The target was an HTH hxlR-type domain-containing protein from Methanomicrobiales: MTKNTRKHPYHCPVEAAFDRIGGRWKASIIWIIGYGSIRYSKIKDTIPHITAHMLSLQLKSLEEDGLIIRTQYEEIPPRVEYCLTESGLALLPALSTLCDWAAIHYPDQIPAGYVKRNPGGEICSDVLQSCSSGANDQV

The starting design was a 66-residue minibinder: QKTLIQKFMEDFLERNPEVKKLFEEYRKKNPGADDEEIEDFYFNLVFNWGTEEDIDKFYDALEKEQ

The predicted pose of the binder on its target:
């Protein structure tokens, strides 16, 4: 139901990108979802300090911007997972570059035990040899 | 007095008995959970298991509660 309220063309395309992925949480959410499909509860567990309400608002915004979709599987009860759209997937290489840039230039600001997740969510990680498990999480 | 979120959740759980079982298991494992922790679990249930209609109604309840 929410629509884009911007009335004028962007000055630069990068402005359009940051209107969609800016702020603290959206880029991380996109990266965590990656090429895979993931449950709301797993996204929440992966991002430290995000509240449930804040995550829900971020997901609503990303969905309205056409970057993610909800997929409901025919099960009882019906299981729901989030996936990136084609537009969302196209952002992953840029996000990977931003992650590498930050790790090089601000290494002391990366939390201890951080694991760079591959695009594809929790499926595969080649950043650390002894990562903590990305356990499947049910509600 | 029940909040709008609580009223929504009662209806949601009654319509989804298997999800209701998950909530009951959560309550058994977390008897000391405060209202904020329980509300966080509501989000897990609705967003992991709800239809688009359920999620839209949940958003409506959240907005009106604010």
């Amino acid at each position: 139901m929410t629509k884009n309220t911007r009335k004028h063309p962007y000055h630069c395309p990068v402005e359009a990108a940051f209107d969609r992925i800016g702020g603290r949480w959206k880029a991380s959410i996109i990266w965590i979802i990656g090429y895979g499909s993931i449950r709301y509860s797993k996204i929440k567990d992966t991002i430290p300090h995000i509240t449930a309400h804040m995550l829900s608002l971020q997901l609503k915004s990303l969905e309205e911007d056409g970057l993610i979709i909800r997929t409901q599987y025919e099960e009882i009860p019906p299981r729901v997972e989030y996936c990136l759209t084609e537009s969302g997937l196209a952002l992953l290489p840029a996000l990977s570059t931003l992650c590498d840039w930050a790790a090089i230039h601000y290494p002391d600001q990366i939390p201890a035990g951080y694991v760079k997740r591959n695009p594809g969510g929790e499926i595969c990680s080649d950043v650390l040899q002894s990562c903590s498990s990305g356990a499947n999480d049910q509600v | 007095q029940k909040t709008l979120i609580q009223k929504f959740m009662e209806d949601f759980l009654e319509r989804n008995p298997e999800v209701k079982k998950l909530f009951e298991e959560y309550r058994k494992k977390n008897p000391g959970a405060d209202d904020e922790e329980i509300e966080d679990f509501y989000f897990n249930l609705v967003f992991n298991w709800g239809t688009e209609e359920d999620i839209d109604k949940f958003y409506d309840a959240l907005e009106k509660e604010q």

All structures, and all verdicts on whether a change helped, hurt or preserved binding, were computed rather than measured.

With p.Trp49Tyr applied, binding was predicted to be maintained. In the binder's third helix, Trp49 lay against the target's Arg39, Pro77, Pro78 and Arg79. The smaller tyrosine kept only Arg39 and Pro77 but added a hydrogen bond to Arg39, which may have offset the lost packing. The starting design remained the running best.

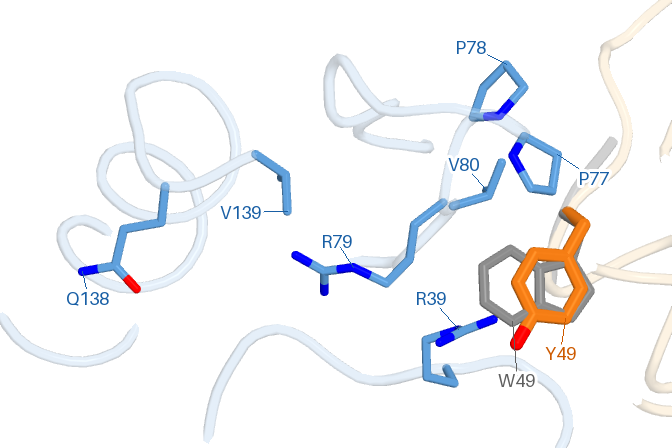
The p.Trp49Tyr change, with the old side chain gray, the new one orange, and target residues including Arg39, Pro77, Pro78 and Arg79 blue. In every panel, a dashed line is a polar contact in that particular model; the description keeps to bonds found in a majority of the models.

The p.Leu45Val mutant was compared with the running best, and its predicted binding was far worse. Leu45, also in the third helix, had no lasting contact with the target, yet the mutant could not be placed reliably. The contacts did not explain this, though valine, a poorer helix former, may have unsettled the binder's fold.

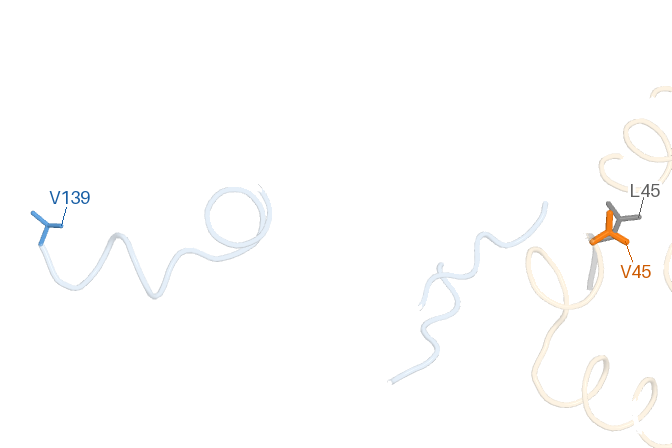
The p.Leu45Val change, shown with target Val139.

With the running best as the baseline, p.Asn44Phe + p.Phe47Tyr greatly lowered predicted affinity. Binder Asn44 had rested on target Tyr40 and Ser41, and binder Phe47 on Tyr40 and Ser56. No dependable complex emerged for the mutant. Added bulk may have crowded this patch, but neither change could be blamed individually.

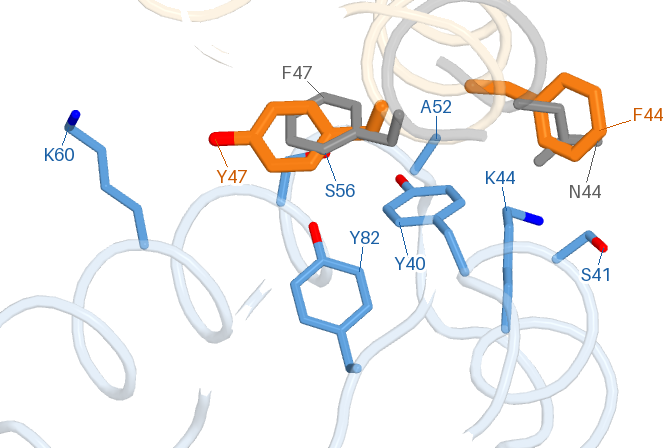
The p.Asn44Phe + p.Phe47Tyr changes, with target residues including Tyr40, Ser41 and Ser56.

In the model, p.Asn48Phe rendered the binder far less sticky toward the target. Asn48 had hydrogen-bonded to the backbone of target Tyr40 and Ser41 and to the Ser41 side chain, while its own backbone bonded to Arg39 and Val80. A phenyl ring cannot replace those side-chain bonds, which probably explains why the mutant found no clear binding position.

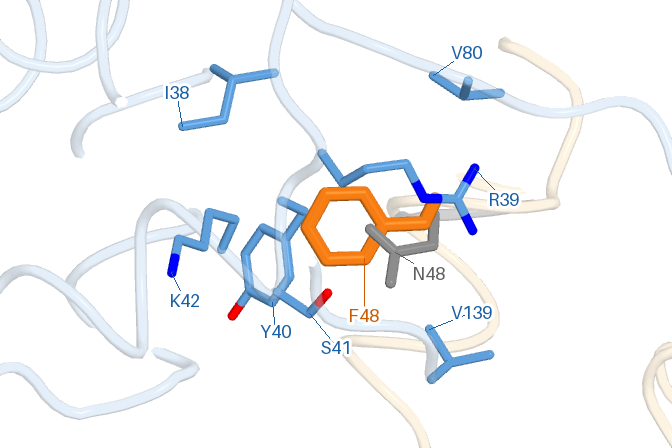
The p.Asn48Phe mutant laid onto the earlier pose, with target Arg39, Tyr40, Ser41 and Val80.

With p.Phe47Gly in place, computed binding was much weaker than for the running best. The ring that had covered target Tyr40 and Ser56 was gone, and the binder's placement became uncertain. Glycine likely left a hollow and loosened the helix as well.

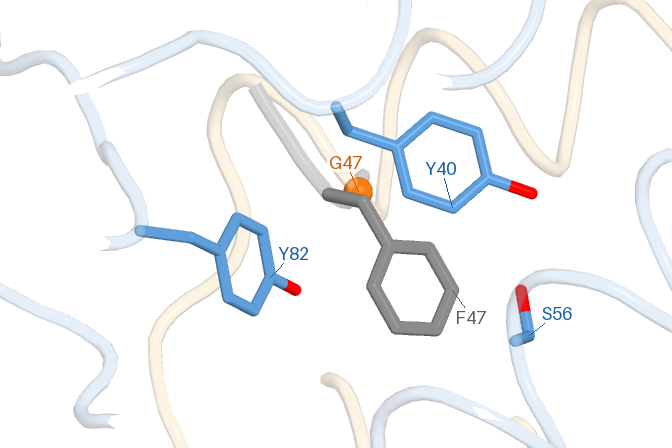
The p.Phe47Gly change beside target Tyr40, Ser56 and Tyr82.

Once p.Phe43Met was applied, binding was predicted to be reduced. In the third helix, Phe43 had nestled among target Tyr40, Ala52, His53 and Ser56. Methionine is hydrophobic too, but its flexible chain may have fitted less well than a flat ring, and the mutant's contacts could not be established.

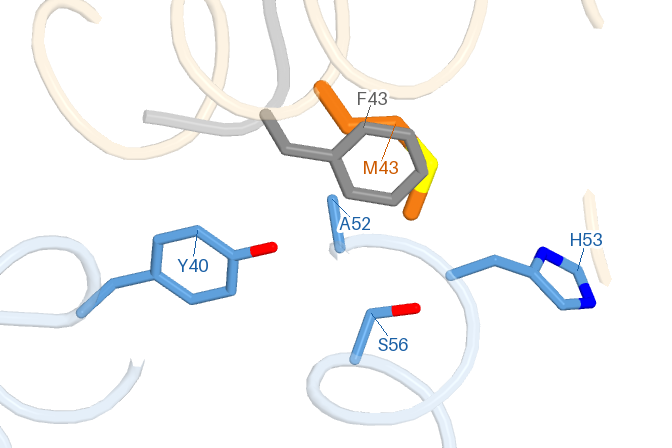
The p.Phe43Met change among target Tyr40, Ala52, His53 and Ser56.

The p.Phe43Lys mutant was weighed against the running best, and its modelled binding was judged far worse. No trustworthy arrangement replaced the ring's packing. Burying a charge against target Tyr40 and Ala52 would presumably be costly, since lysine must shed water to enter such a site.

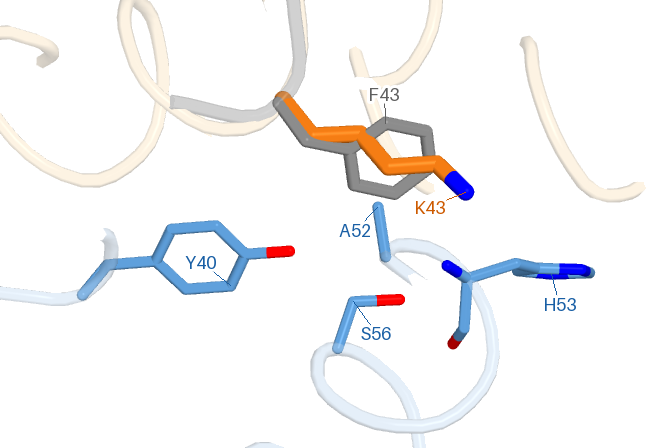
The p.Phe43Lys mutant overlaid on the earlier pose, with target Tyr40, Ala52, His53 and Ser56.

Relative to the running best, p.Thr51Tyr sharply lowered expected affinity. Thr51, in the loop between the binder's third and fourth helices, had only grazed target Arg70 and Gln72. Such light contacts did not explain why the mutant lacked a settled position, though the loop may have had no room for a ring.

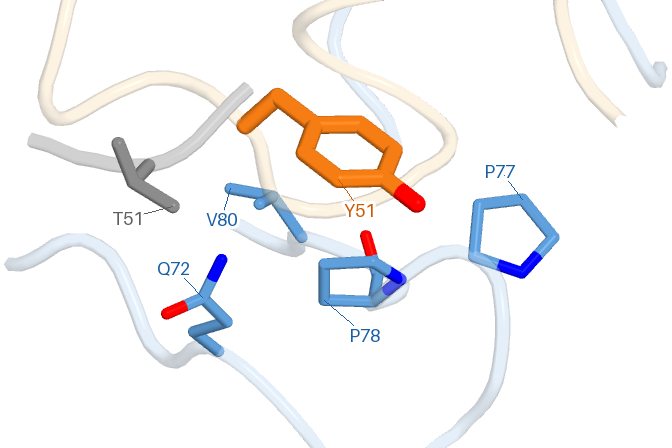
The p.Thr51Tyr mutant laid onto the earlier pose, with target Gln72, Pro77, Pro78 and Val80.

By prediction, p.Phe43Ser left the binder much less sticky. The complex was poorly defined, probably because a small polar side chain could not span the surface that phenylalanine had covered, from target Tyr40 across to His53.

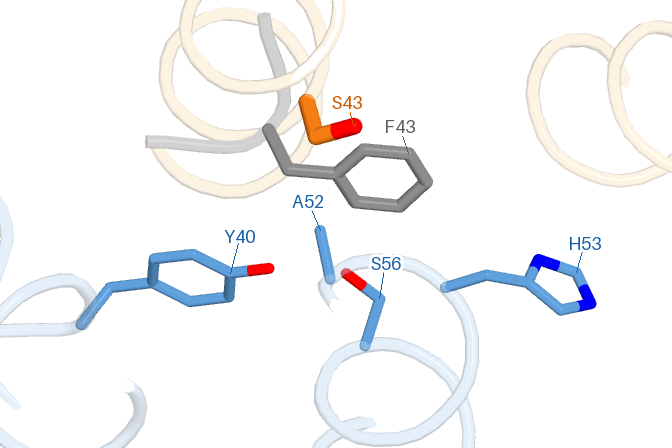
The p.Phe43Ser change facing target Tyr40, Ala52, His53 and Ser56.

With p.Leu62Val in place, modelled binding was weaker than for the running best. Leu62, in the fourth helix, had made no consistent target contact, whereas valine leaned on target His53. Gaining a contact did not account for the decline, which may instead have reflected poorer packing within the binder.

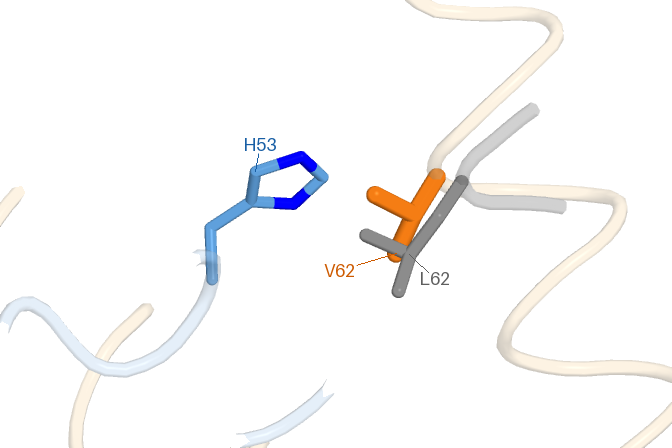
The p.Leu62Val change beside target His53.

With p.Phe43Asn applied, binding was expected to be greatly reduced. The ring's contacts around target Tyr40 and His53 gave way to an uncertain placement. Asparagine, serine and lysine had all cost more than methionine, suggesting that this site needed hydrophobic bulk, preferably aromatic.

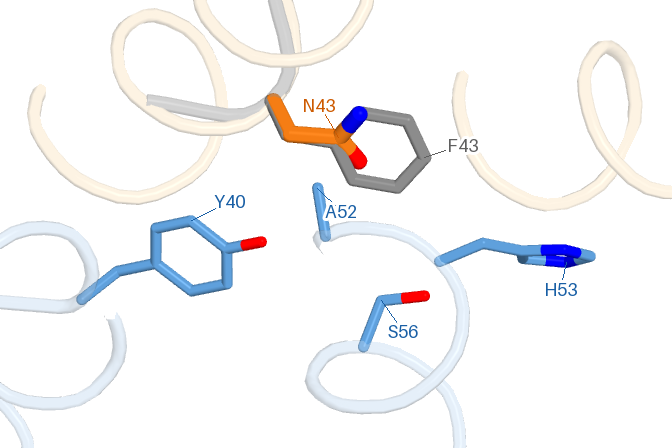
The p.Phe43Asn mutant overlaid on the earlier pose, with target Tyr40, Ala52, His53 and Ser56.

The p.Glu52Arg + p.Ile55Leu mutant was assessed against the running best, and its predicted binding was far better. In the fourth helix, Glu52 had sat near another negative charge, target Glu63. Arginine turned that likely repulsion into a salt bridge, although it approached the target's positive Arg70. Leu55 rested on Arg70 as isoleucine had, and binder Trp49 gained a backbone hydrogen bond to target Gln72. Neither change could take sole credit, and both were carried forward in the new running best.

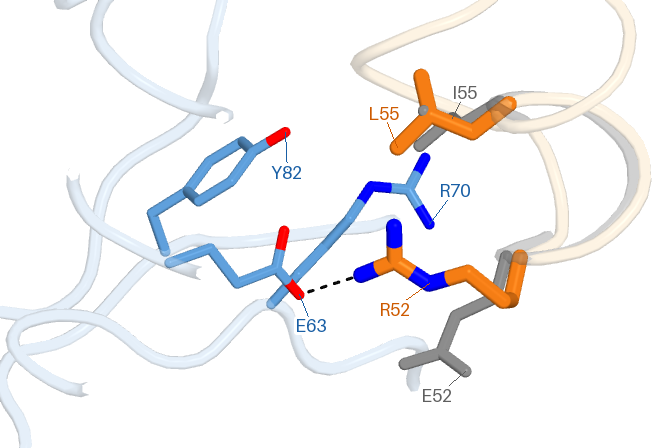
The p.Glu52Arg + p.Ile55Leu changes with target Glu63, Arg70 and Tyr82.

Against this new baseline, p.Phe47His kept computed affinity about level. Histidine preserved the packing on target Tyr40 and Ser56, added hydrogen bonds to Ser56 and Tyr82, and bonded through its backbone to Arg70. The new bonds may only have repaid the cost of burying a more polar ring. Phe47 was retained.

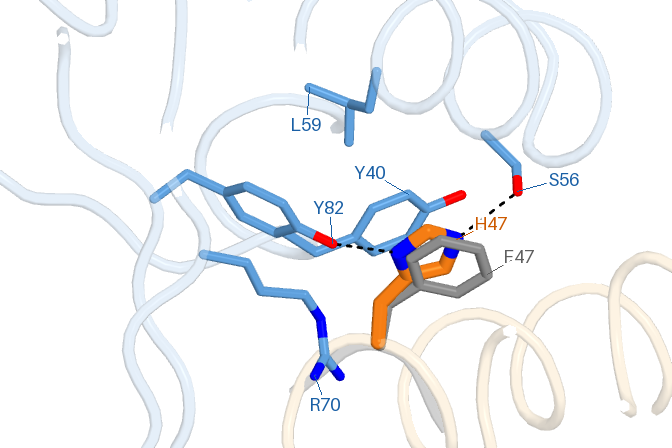
The p.Phe47His change with target Tyr40, Ser56, Arg70 and Tyr82.

As modelled, p.Trp49Leu made the binder far less sticky. Tryptophan had spread over target Arg39 and the loop from Pro77 to Arg79, but the leucine mutant could not be positioned with confidence. Since tyrosine had been tolerated earlier, a flat aromatic face seemed to matter more than hydrophobicity alone.

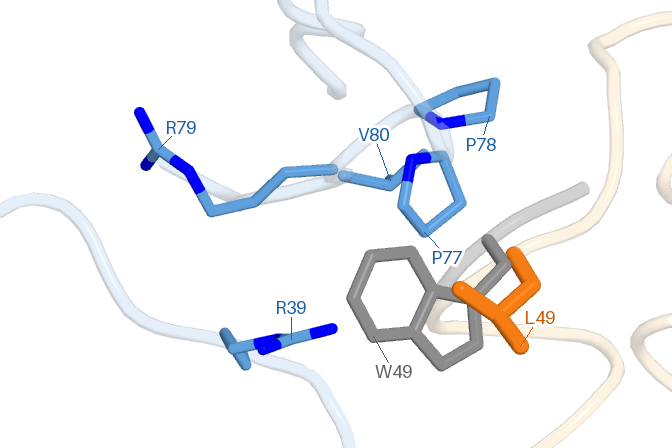
The p.Trp49Leu change with target Arg39, Pro77, Pro78 and Arg79.

With p.Leu55Ala in place, predicted binding was weaker than for the running best. Alanine scarcely reached target Arg70, where leucine had packed, and binder Trp49 lost its backbone bond to target Gln72. Binder Arg52 no longer lay close to Arg70, but that relief apparently did not make up for the losses.

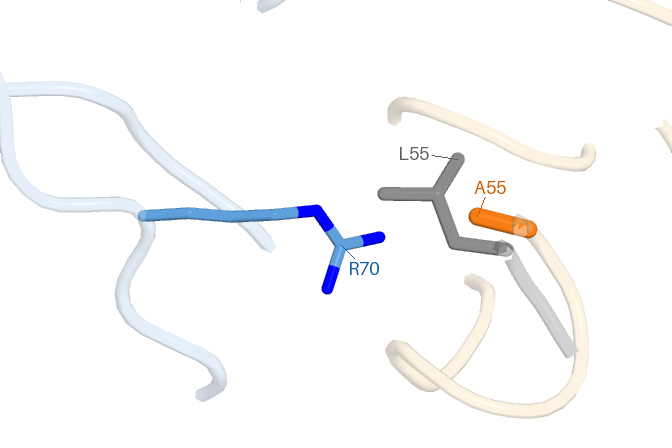
The p.Leu55Ala change beside target Arg70.

After p.Arg52Thr was applied, binding was predicted to hold roughly steady. Threonine exchanged the salt bridge with target Glu63 for a hydrogen bond to Arg70 and removed the like-charge pairing there. Elsewhere, binder Val19 gained contact with target Pro77, while binder Trp49 lost its bond to Gln72. The salt bridge thus looked replaceable, and the earlier gain may have owed more to removing glutamate or introducing Leu55. Arg52 stayed.

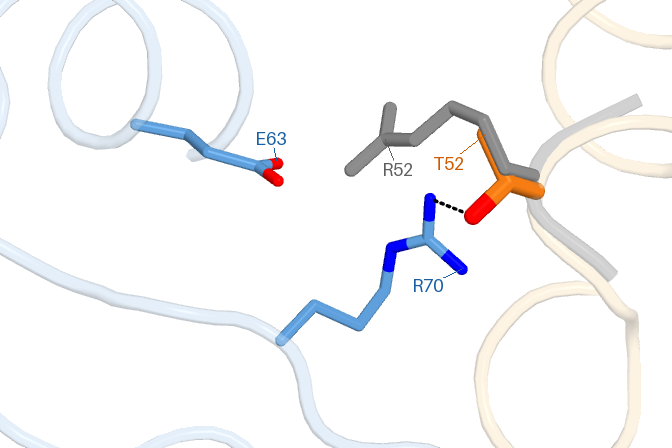
The p.Arg52Thr change with target Glu63 and Arg70.

The p.Leu62Phe mutant was set against the running best, and its computed binding was far worse. In the running best, Leu62 now touched target His53, whereas phenylalanine yielded no reliable complex. With both a smaller and a larger hydrophobic residue disfavored, leucine's particular shape seemed important.

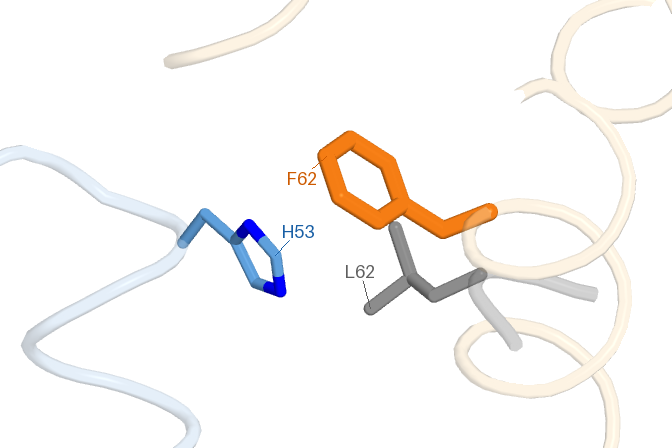
The p.Leu62Phe change beside target His53.

With the running best as the baseline, p.Asn48Asp raised predicted affinity. Nearly identical to asparagine in shape, aspartate kept the hydrogen bonds to target Arg39, Tyr40, Ser41 and Val80 and added a salt bridge with Arg39. It probably helped by supplying a complementary charge without disturbing the fit, and this mutant became the running best.

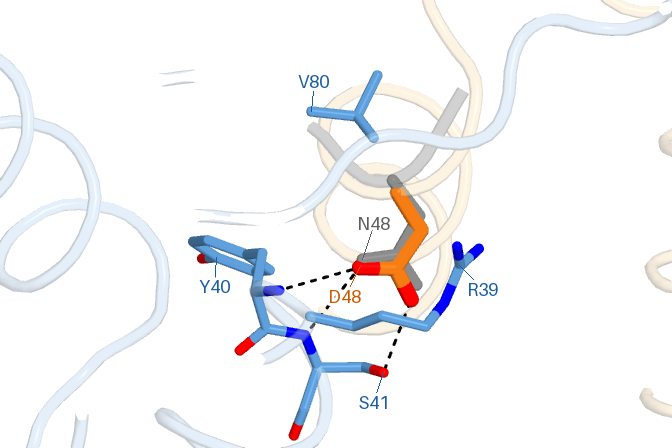
The p.Asn48Asp change with target Arg39, Tyr40, Ser41 and Val80.

In the prediction, p.Thr51Asp rendered the binder stickier. Thr51 had by now rested against target Gln72, while aspartate only brushed Arg70 and Gln72. However, backbone hydrogen bonds appeared from binder Val46 to target Arg70 and from binder Gly50 to target Gln72, and binder Arg52 was no longer near Arg70. The benefit was plausibly indirect, through a better-seated loop, and the change was kept.

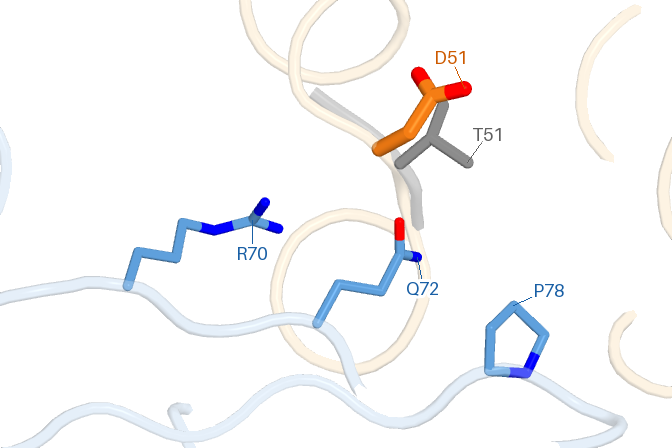
The p.Thr51Asp change with target Arg70, Gln72 and Pro78.

The best design overall, predicted to bind far better than the start, carried p.Asn48Asp + p.Thr51Asp + p.Glu52Arg + p.Ile55Leu: QKTLIQKFMEDFLERNPEVKKLFEEYRKKNPGADDEEIEDFYFNLVFDWGDREDLDKFYDALEKEQ

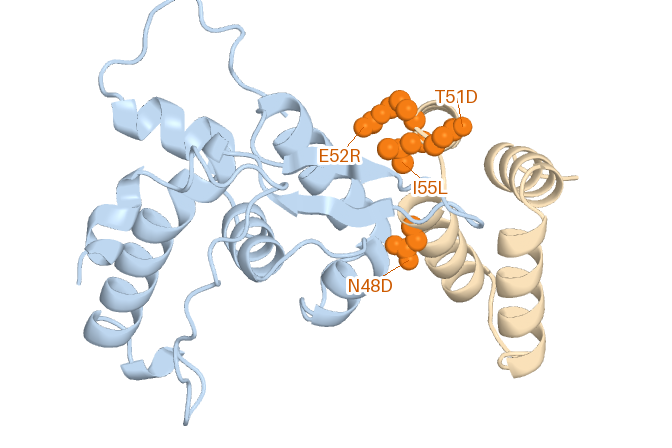
The whole final complex, with the target pale blue, the binder pale orange and the side chains that differ from the start as orange spheres.

The predictions favored a binder whose third helix presented aromatic rings around a compact polar anchor. Position 43 preferred phenylalanine against target Tyr40, Ala52, His53 and Ser56. Position 47 accepted phenylalanine or histidine, and position 49 tryptophan or tyrosine against target Arg39 and Pro77. Between them, aspartate at 48 best combined hydrogen bonding with a charge matched to Arg39. Farther along the binder, the models favored aspartate at 51, arginine or threonine at 52, a side chain long enough to reach target Arg70 at 55, and leucine at 62. Binder Tyr59, against target Ser56 and Lys60, and binder Asp40, paired with target Lys44, also lined the final interface but were never varied.

The same predictions argued against polar residues at 43, removing the ring at 47 or 49, placing bulky rings at 48, 51 or 62, and probably leaving a negative charge beside target Glu63. They also disfavored valine at binder positions 45 and 62, even though neither leucine had steadily touched the target at the start.